# Designing a helical minibinder against a FixH family protein

A site built mostly from loops poses an awkward chemical problem. Loops expose backbone groups that need hydrogen-bond partners, often right beside nonpolar side chains, and a binder has to accommodate both. The target here, a FixH family protein from Alphaproteobacteria, presented such a site, with methionines and glycines interspersed among polar and charged residues.

The target sequence, which may be a single domain of the protein: MLKIISAFRALTAAGALTLSVAAYAAAADYAFEPVSAEIKSGKGSEVAVRLINKATGKPVSGAVLFRTQLDMSPDGMGGMLAEHKAMPAEEPGVYKFHADLSMAGGWALKIMAKVPGEADTVQGTVVFQAK

The starting design, a helical minibinder of 77 residues: SLKDLIEIIKMTEEIMDILEHPKKYFGDDDDRIKMVRSAVIALAGEILDVINDKGLSDDAKLRKIKKKLRIFLKRLQ

Predicted complex (target, then binder):
């Protein structure tokens, strides 16, 4: 039945999704939001988020975003990854990247961050629309 | 179904034409051509994951593959 399609033979991926309830609880005290939800597709697109302490309403500087993934999961293509590089940002609580976005459409930046004063990892996902 | 398979074949042929004749679609935009080649590799991985998903019927696999190909081609524009 799928013999023509199976010509792209590859190993079965049975990966386990590992999400920690504790990490989710830590993310509930903080919010990542887009600086601009609309971005450009193509090479060197600017992707930026703001980290806000939900209790104080204040921006959070000095966080270390130690794991970031940028993918097209909003369009159902989570394996479509974009290369991205952290860039300096002037504004406190802003975390900026230059990204190579292969296509227009929905892109999610998935973040794991170490926030000063927090023992637990802070996680967030921010959706952008590339045009 | 056979209709889904035919659509998959047609869209696959279009993707192959894009890969074989990139200047026809993107001119001399070498950066765009490189990014599209990488995107096709990622698409192939997405399709293989669907093929290998034991939780899907054969018909569900065809429908998912068709949808991924359609979205991919739409987003290249």
């Amino acid at each position: 039945m799928l013999k023509i399609i199976s010509a792209f033979r590859a190993l079965t991926a049975a990966g386990a999704l590992t999400l920690s309830v504790a990490a989710y609880a830590a993310a509930a005290d903080y919010a990542f939001e887009p600086v601009s939800a609309e971005i450009k597709s193509g090479k060197g697109s600017e992707v930026a988020v703001r980290l806000i302490n939900k209790a104080t309403g204040k921006p959070v500087s000095g966080a270390v975003l130690f794991r970031t993934q940028l993918d097209m999961s909003p369009d159902g293509m989570g394996g479509m990854l974009a290369e991205h590089k952290a860039m300096p940002a002037e504004e406190p609580g802003v975390y900026k990247f230059h990204a190579d976005l292969s296509m227009a459409g929905g892109w999610a930046l998935k973040i794991m961050a170490k926030v000063p004063g927090e023992a637990d990892t802070v996680q967030g996902t921010v959706v952008f629309q590339a045009k | 179904s056979l209709k889904d398979l035919i659509e998959i074949i047609k869209m696959t042929e279009e993707i192959m034409d894009i890969l074989e004749h990139p200047k026809k679609y993107f001119g001399d935009d070498d950066d765009r051509i490189k990014m599209v080649r990488s995107a096709v590799i990622a698409l192939a991985g997405e399709i293989l994951d669907v093929i290998n998903d034991k939780g899907l019927s054969d018909d569900a696999k065809l429908r998912k593959i068709k949808k991924k190909l359609r979205i991919f081609l739409k987003r290249l524009q």

All structures and effects on binding described here were computed, and none was measured. A script chose the substitutions, and each variant was built on and compared with the template, meaning the best design up to that point. The first template was the starting design, which could not be placed on the target with any certainty.

## The binder's outer helices

The substitution Phe72→Leu, in helix 4 of the binder, ranked lower than the template. Leucine kept the position hydrophobic while replacing a broad aromatic ring with a smaller, branched group. Neither design had a dependable binding geometry, so no contact could account for the difference, and Phe72 stayed.

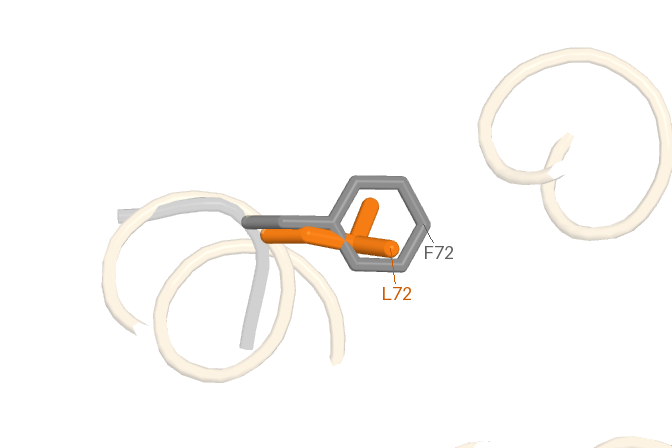
Phe72→Leu is shown with the old binder laid onto the new pose, the old side chain in gray and the new one in orange; target residues, blue in these close-ups, are too distant to appear here. Each close-up shows one of several predicted models, with close polar atoms joined by dashes; a bond that most other predictions lack is treated as absent in the text.

Arg75→Gln, about a turn further along the same helix, reduced predicted binding. It exchanged a long, positively charged side chain for a shorter neutral amide. The binder's placement was uncertain both before and after, which left the result unexplained, and the variant was dropped.

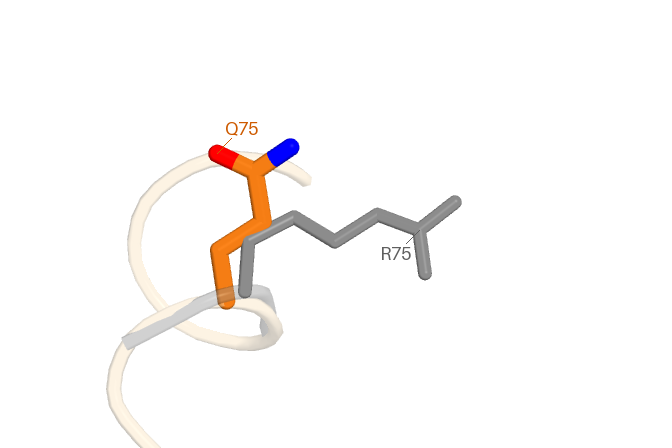
Arg75→Gln is shown with the old binder laid onto the new pose and no target residue near enough to draw.

With Ile9→Trp, in helix 1, the modelled interaction got weaker. Tryptophan offers much more surface than isoleucine, but that helps only where a partner can bury it. This variant also lacked a well-defined position on the target, and the starting design remained the template.

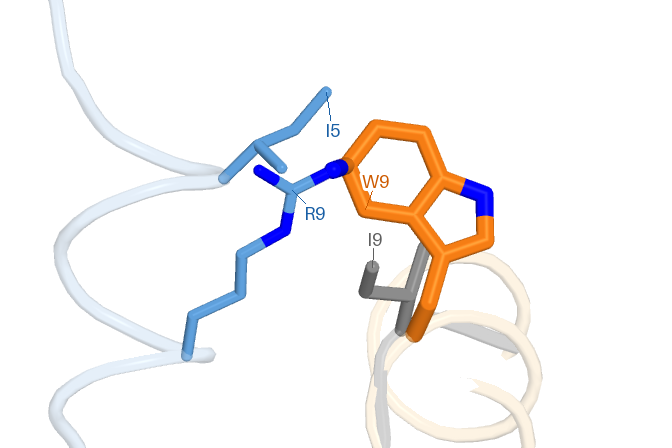
Ile9→Trp is shown near target Ile5 and Arg9, with the old binder laid onto the new pose.

## The early turns of helix 3

Met35→Leu, in helix 3, improved predicted binding. The methionine design had no reliable placement, whereas the variant took up a defined one, with binder Leu35 resting against target Gly42, Lys43, Asp100 and Ser102, where loop residues met the end of a strand.

These neighbors may seem too polar for leucine, but a glycine backbone and the methylene groups of lysine, aspartate and serine all offer surface for packing. Leucine also has fewer rotatable bonds than methionine, so it may have given up less freedom on settling there. Leu35 was carried forward in the new template.

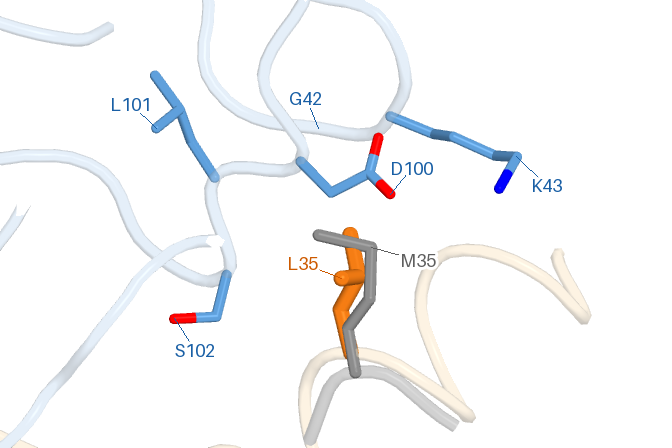
Met35→Leu is shown among target Gly42, Lys43, Asp100, Leu101 and Ser102.

## Helix 4 and the target's methionine-bearing loops

Arg75→Lys was predicted to destabilize the complex severely. In the template, binder Arg75 formed a salt bridge with target Asp75 and lay along target Met103, Ala104 and Gly105. With lysine, the binder could no longer be placed reliably. Both side chains are positive, so keeping the charge was evidently not enough. Their different shapes may have mattered, although the contacts did not establish the cause. Arginine was retained.

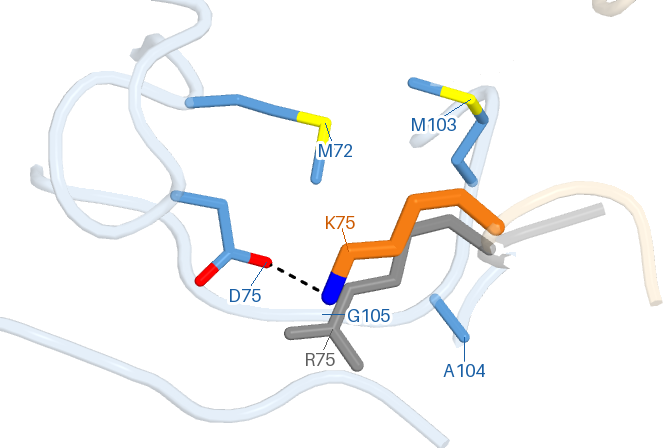
Arg75→Lys is shown with target Met72, Asp75, Met103, Ala104 and Gly105.

Predicted affinity decreased with Ile71→Leu, a turn earlier in helix 4. The isoleucine had leaned on target Met77, and the leucine variant had no trustworthy arrangement on the target. The two residues are isomers of similar hydrophobicity, which suggests that the position of the branch mattered for the fit against the methionine or within the binder itself. The template kept Ile71.

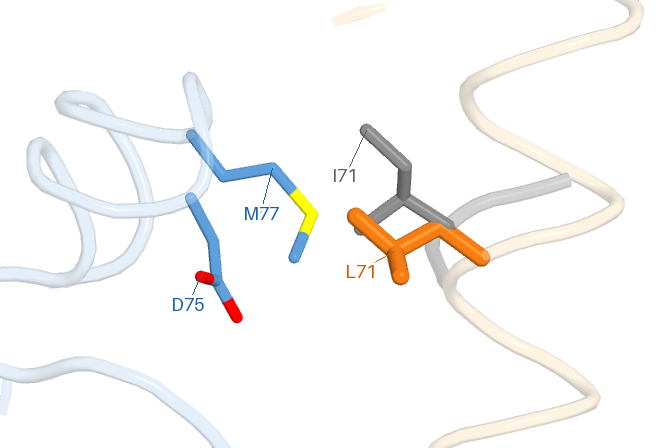
Ile71→Leu is shown beside target Asp75 and Met77.

The Phe72→Ile variant ranked far lower than the template. The binder's phenyl ring had touched target Met80 and Met103, linking two separate loops, and with isoleucine the binding geometry became uncertain. Aromatic rings pair well with the polarizable sulfur of methionine, and a shorter aliphatic group probably could not span the same gap. The substitution was discarded.

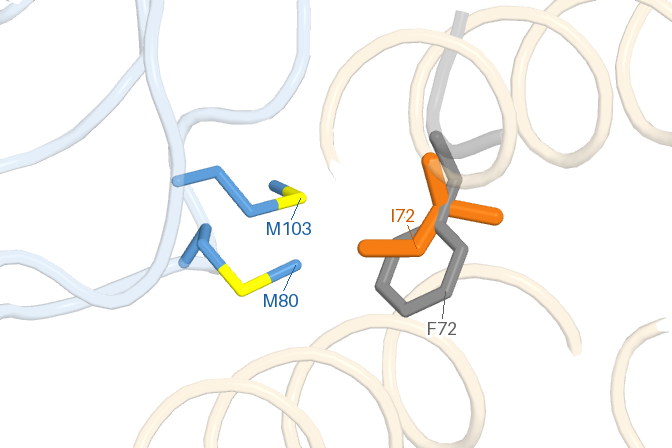
Phe72→Ile is shown with target Met80 and Met103, the variant laid onto the earlier design's pose.

## The rim and the center of the site

Asp31→Glu, near the start of helix 3, weakened the modelled interaction. Binder Asp31 had sat against target Lys43, where its negative charge would be complementary, although the contact was one of packing and not a defined salt bridge. Glutamate preserved the charge and added a methylene, yet the variant lost its clear placement. The extra reach and flexibility may have suited this spot poorly, and aspartate stayed.

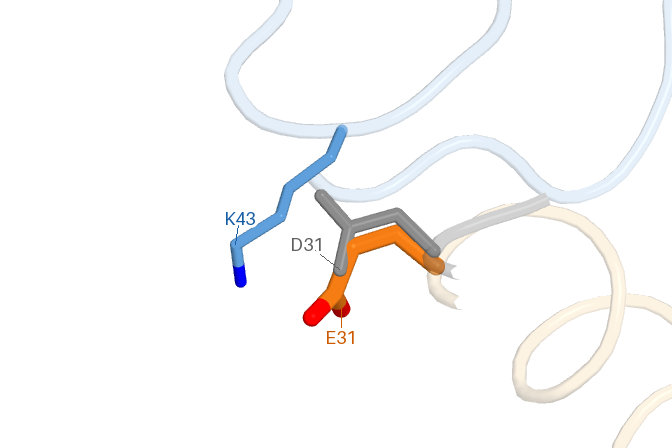
Asp31→Glu is shown next to target Lys43.

For Phe72→Thr, back in helix 4, predicted binding was greatly reduced. A small side chain bearing a hydroxyl replaced the ring between target Met80 and Met103, and no dependable complex emerged. Threonine offers little nonpolar surface, so it probably failed to cover the methionines. The template was unchanged.

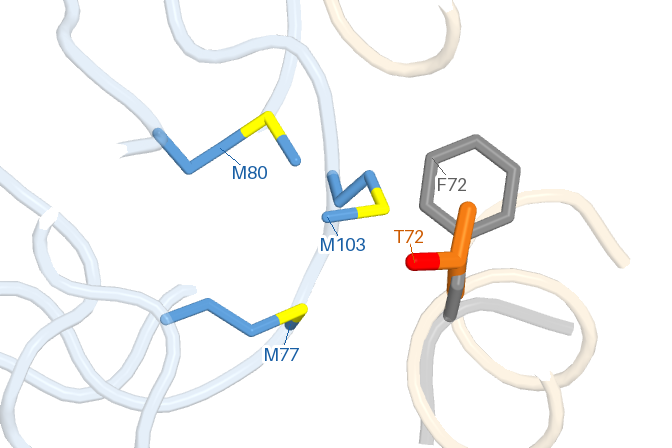
Phe72→Thr is shown with target Met77, Met80 and Met103, the variant laid onto the earlier design's pose.

Leu35→Phe, in helix 3, brought a large decrease in predicted affinity. Leucine had fitted against target Gly42, Lys43, Asp100 and Ser102, while the phenylalanine variant could not be positioned with confidence. A plausible reading is that this spot had room for a compact aliphatic group but not for a larger, rigid ring. Leu35 was kept.

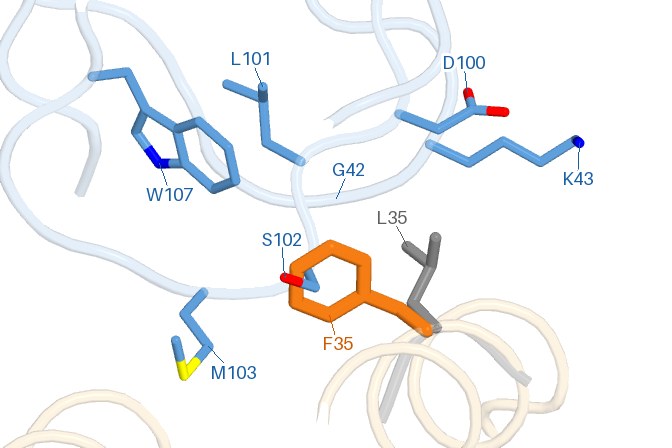
Leu35→Phe is shown with target Gly42, Lys43, Asp100 through Met103, and Trp107, the variant laid onto the earlier design's pose.

## Around the target loop from Gly76 to Met80

With Glu46→Arg, further along helix 3, the modelled interaction became much weaker. Binder Glu46 had touched target Met77 and Gly79 and hydrogen-bonded to the backbone of Gly78 and Gly79. The arginine variant had no settled placement. A carboxylate can accept hydrogen bonds from backbone amides, whereas arginine's side chain is a donor and is bulkier, so it may have lost those bonds without fitting the loop in another way. It was not carried forward.

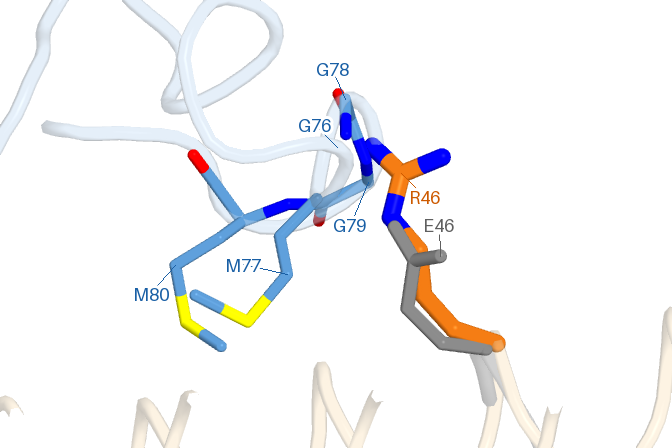
Glu46→Arg is shown with target Gly76 through Met80, the variant laid onto the earlier design's pose.

Phe72→Arg, in helix 4, was predicted to destabilize the complex greatly. The ring's contacts with target Met80 and Met103 gave way to an uncertain binding geometry. Arginine has ample length and a flat end group, but burying its charge among methionines would be costly. The position therefore seemed to need nonpolar character as well as reach, and phenylalanine remained.

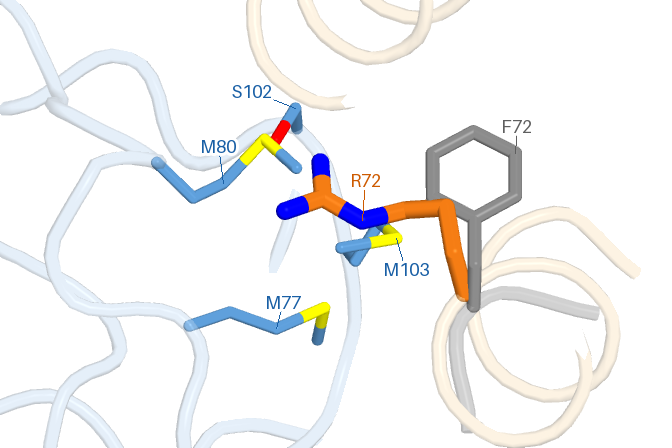
Phe72→Arg is shown with target Met77, Met80, Ser102 and Met103, the variant laid onto the earlier design's pose.

Glu46→Met, in helix 3, brought a large increase in predicted affinity. The glutamate's hydrogen bonds to the backbone of target Gly78 and Gly79 disappeared. Methionine maintained the packing against target Met77 and Gly79 and extended it to Met80.

Giving up hydrogen bonds can be a good trade, because a charged group must shed water to make them and may gain little overall. Methionine is similar to glutamate in length, but is cheap to bury and flexible enough to follow an uneven surface. It probably matched the loop's own methionines better. The variant, now carrying Leu35 and Met46, became the template.

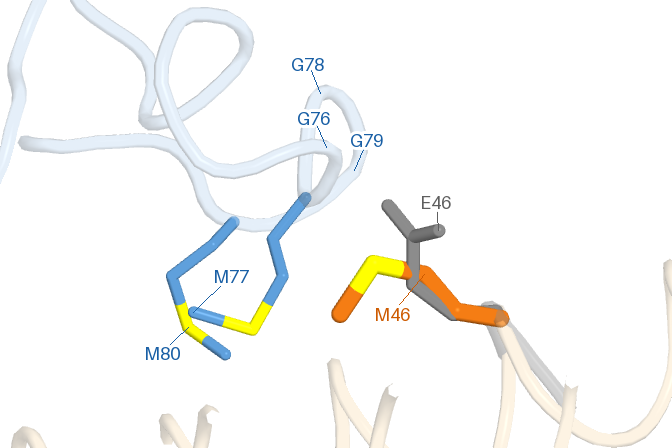
Glu46→Met is shown against target Gly76, Met77, Gly78, Gly79 and Met80.

## Helix 3 beside target Ser102

Val36→Ala, in helix 3, ranked higher than the template. Valine had only grazed target Ser102, and alanine made no persistent contact with the target. The gains appeared in helix 4, where binder Lys68 and Phe72 both came to rest against target Met77.

Trimming the side chain may have let the helices settle a little differently on the target. Alanine also favors helix formation more than valine does, which could have contributed. A substitution can thus alter contacts well away from its own position. Ala36 joined Leu35 and Met46 in the template.

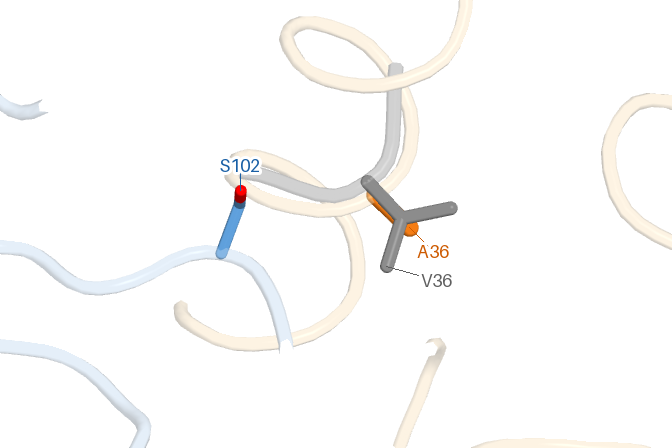
Val36→Ala is shown beside target Ser102.

Leu35→Met, which restored the starting residue, reduced predicted binding. Methionine reached target Gly42, Lys43, Asp100 and Ser102, as leucine had, and also touched Leu101. However, binder Lys68 and Phe72 lost their packing against target Met77. The wider local reach apparently did not make up for a poorer seating of helix 4. Leucine had now outranked methionine in two sequence backgrounds, and it stayed.

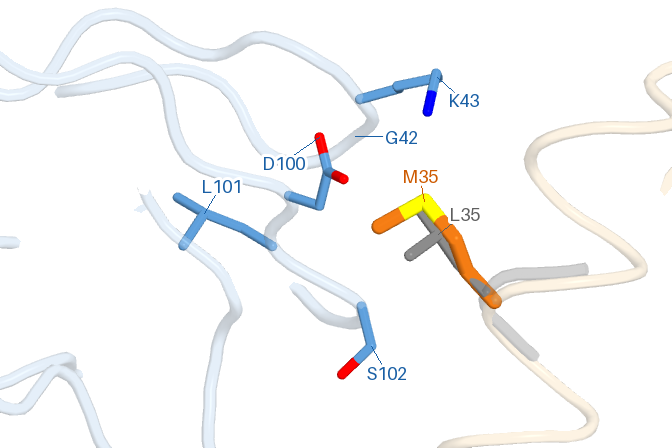
Leu35→Met is shown among target Gly42, Lys43, Asp100, Leu101 and Ser102.

## The polar edges of the interface

Predicted binding was essentially unchanged by Gln77→Asn, in the loop at the binder's C-terminus. Glutamine had lain against target Ala104, while the shorter asparagine hydrogen-bonded to target Ser41 and to the backbone of Ala104. At a chain end, such bonds probably competed with water and yielded little net gain. The template kept Gln77.

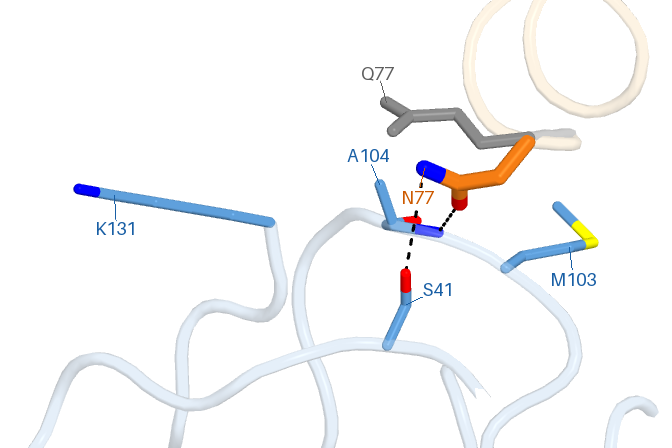
Gln77→Asn is shown with target Ser41, Met103, Ala104 and Lys131.

The modelled interaction got weaker with Asp31→Val, in helix 3. Both residues touched target Lys43, so the contacts alone did not explain the drop. Valine removed a negative charge near the lysine, and it is also less suited than aspartate to the first turn of a helix. Since glutamate had ranked lower too, the preference may have been for a side chain both short and acidic. Asp31 was retained.

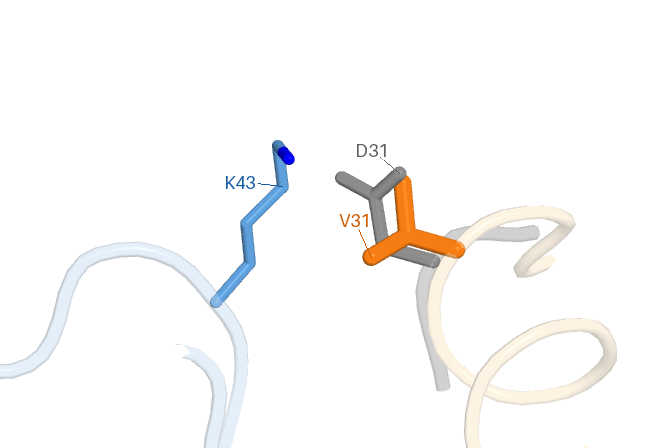
Asp31→Val is shown next to target Lys43.

Arg75→Asn, in helix 4, ranked about level with the template. Asparagine gave up the salt bridge to target Asp75 and the contact with Gly105, but preserved the packing on Met103 and Ala104 and a backbone-to-backbone hydrogen bond with Ala104. Elsewhere, binder Ile71 gained a contact with target Asp75, and binder Phe72 lost its contact with target Met77.

The salt bridge therefore appeared dispensable in this template. The contacts did not reveal why asparagine was tolerated when lysine and glutamine had ranked lower, though those were tried in earlier templates that may have been less forgiving. Arg75 stayed in place.

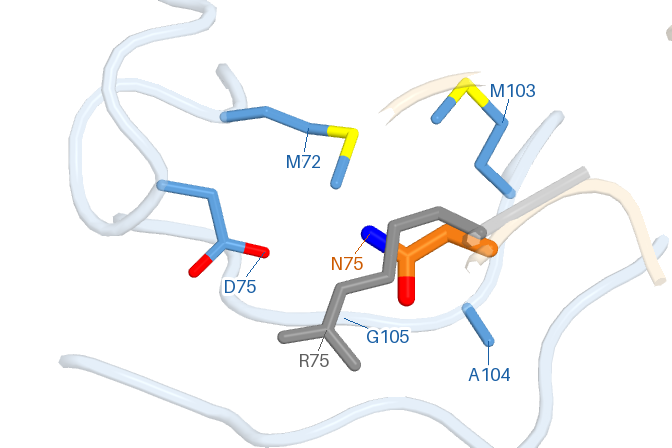
Arg75→Asn is shown with target Met72, Asp75, Met103, Ala104 and Gly105.

## Helix 3 opposite target Gly79

Met46→Phe, in helix 3, was predicted to destabilize the complex sharply. Methionine had lain across target Met77, Gly79 and Met80, and with phenylalanine the binder's placement became unreliable. Hydrophobicity alone was evidently insufficient. A rigid ring probably could not follow the loop as a slender chain did, even though the same ring was favored at binder position 72. Met46 was kept.

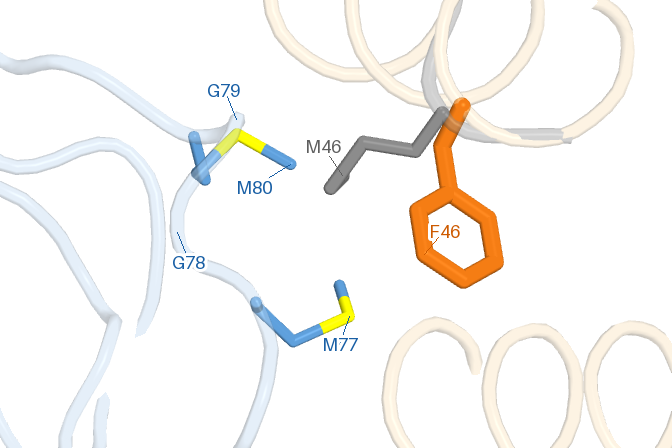
Met46→Phe is shown with target Met77, Gly78, Gly79 and Met80, the variant laid onto the earlier design's pose.

## The interface as a whole

The best design combined Met35→Leu, Val36→Ala and Glu46→Met, all in helix 3. It ranked far higher than the starting design, and its interface was predicted with confidence.

Its sequence: SLKDLIEIIKMTEEIMDILEHPKKYFGDDDDRIKLARSAVIALAGMILDVINDKGLSDDAKLRKIKKKLRIFLKRLQ

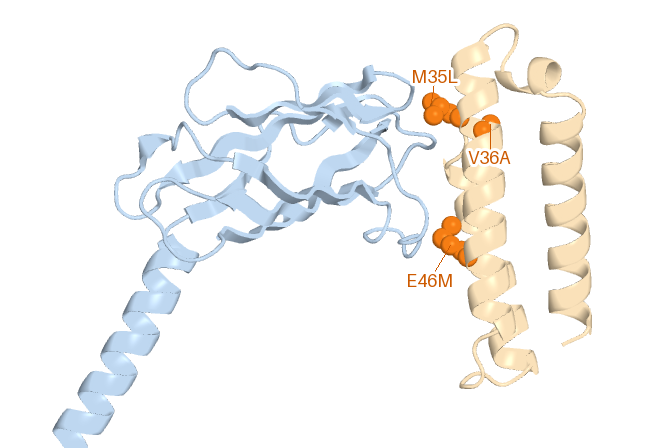
The final complex is shown with the target in pale blue, the binder in pale orange and the side chains that differ from the start as orange spheres.

The predictions favored a binder that covered target Met77, Met80 and Met103 with well-fitted nonpolar groups from helices 3 and 4. Binder position 46 did best with a flexible methionine, position 72 with an aromatic phenylalanine, and position 71 with isoleucine over leucine. Beside target Gly42, Lys43, Asp100 and Ser102, the preference was for a compact leucine at binder position 35, supported by a small alanine at 36 and a short, acidic aspartate at 31.

Other contacts were present but never tested by substitution. Binder Ala39 and Ala42 met target Met80, and binder Leu76 met target Met103. Binder Arg32 hydrogen-bonded to target Ser41, and binder Lys68 to the backbone of target Gly76. At the edge, binder positions 75 and 77 each tolerated asparagine, so neither the salt bridge nor extra hydrogen bonds there seemed decisive in the best design.

The computed results argued against aromatic bulk at binder positions 35 and 46, charge at 46, smaller or charged replacements for Phe72, and lysine at 75. Above all, they favored matching the shape of each nonpolar side chain to its own patch of the target's loops.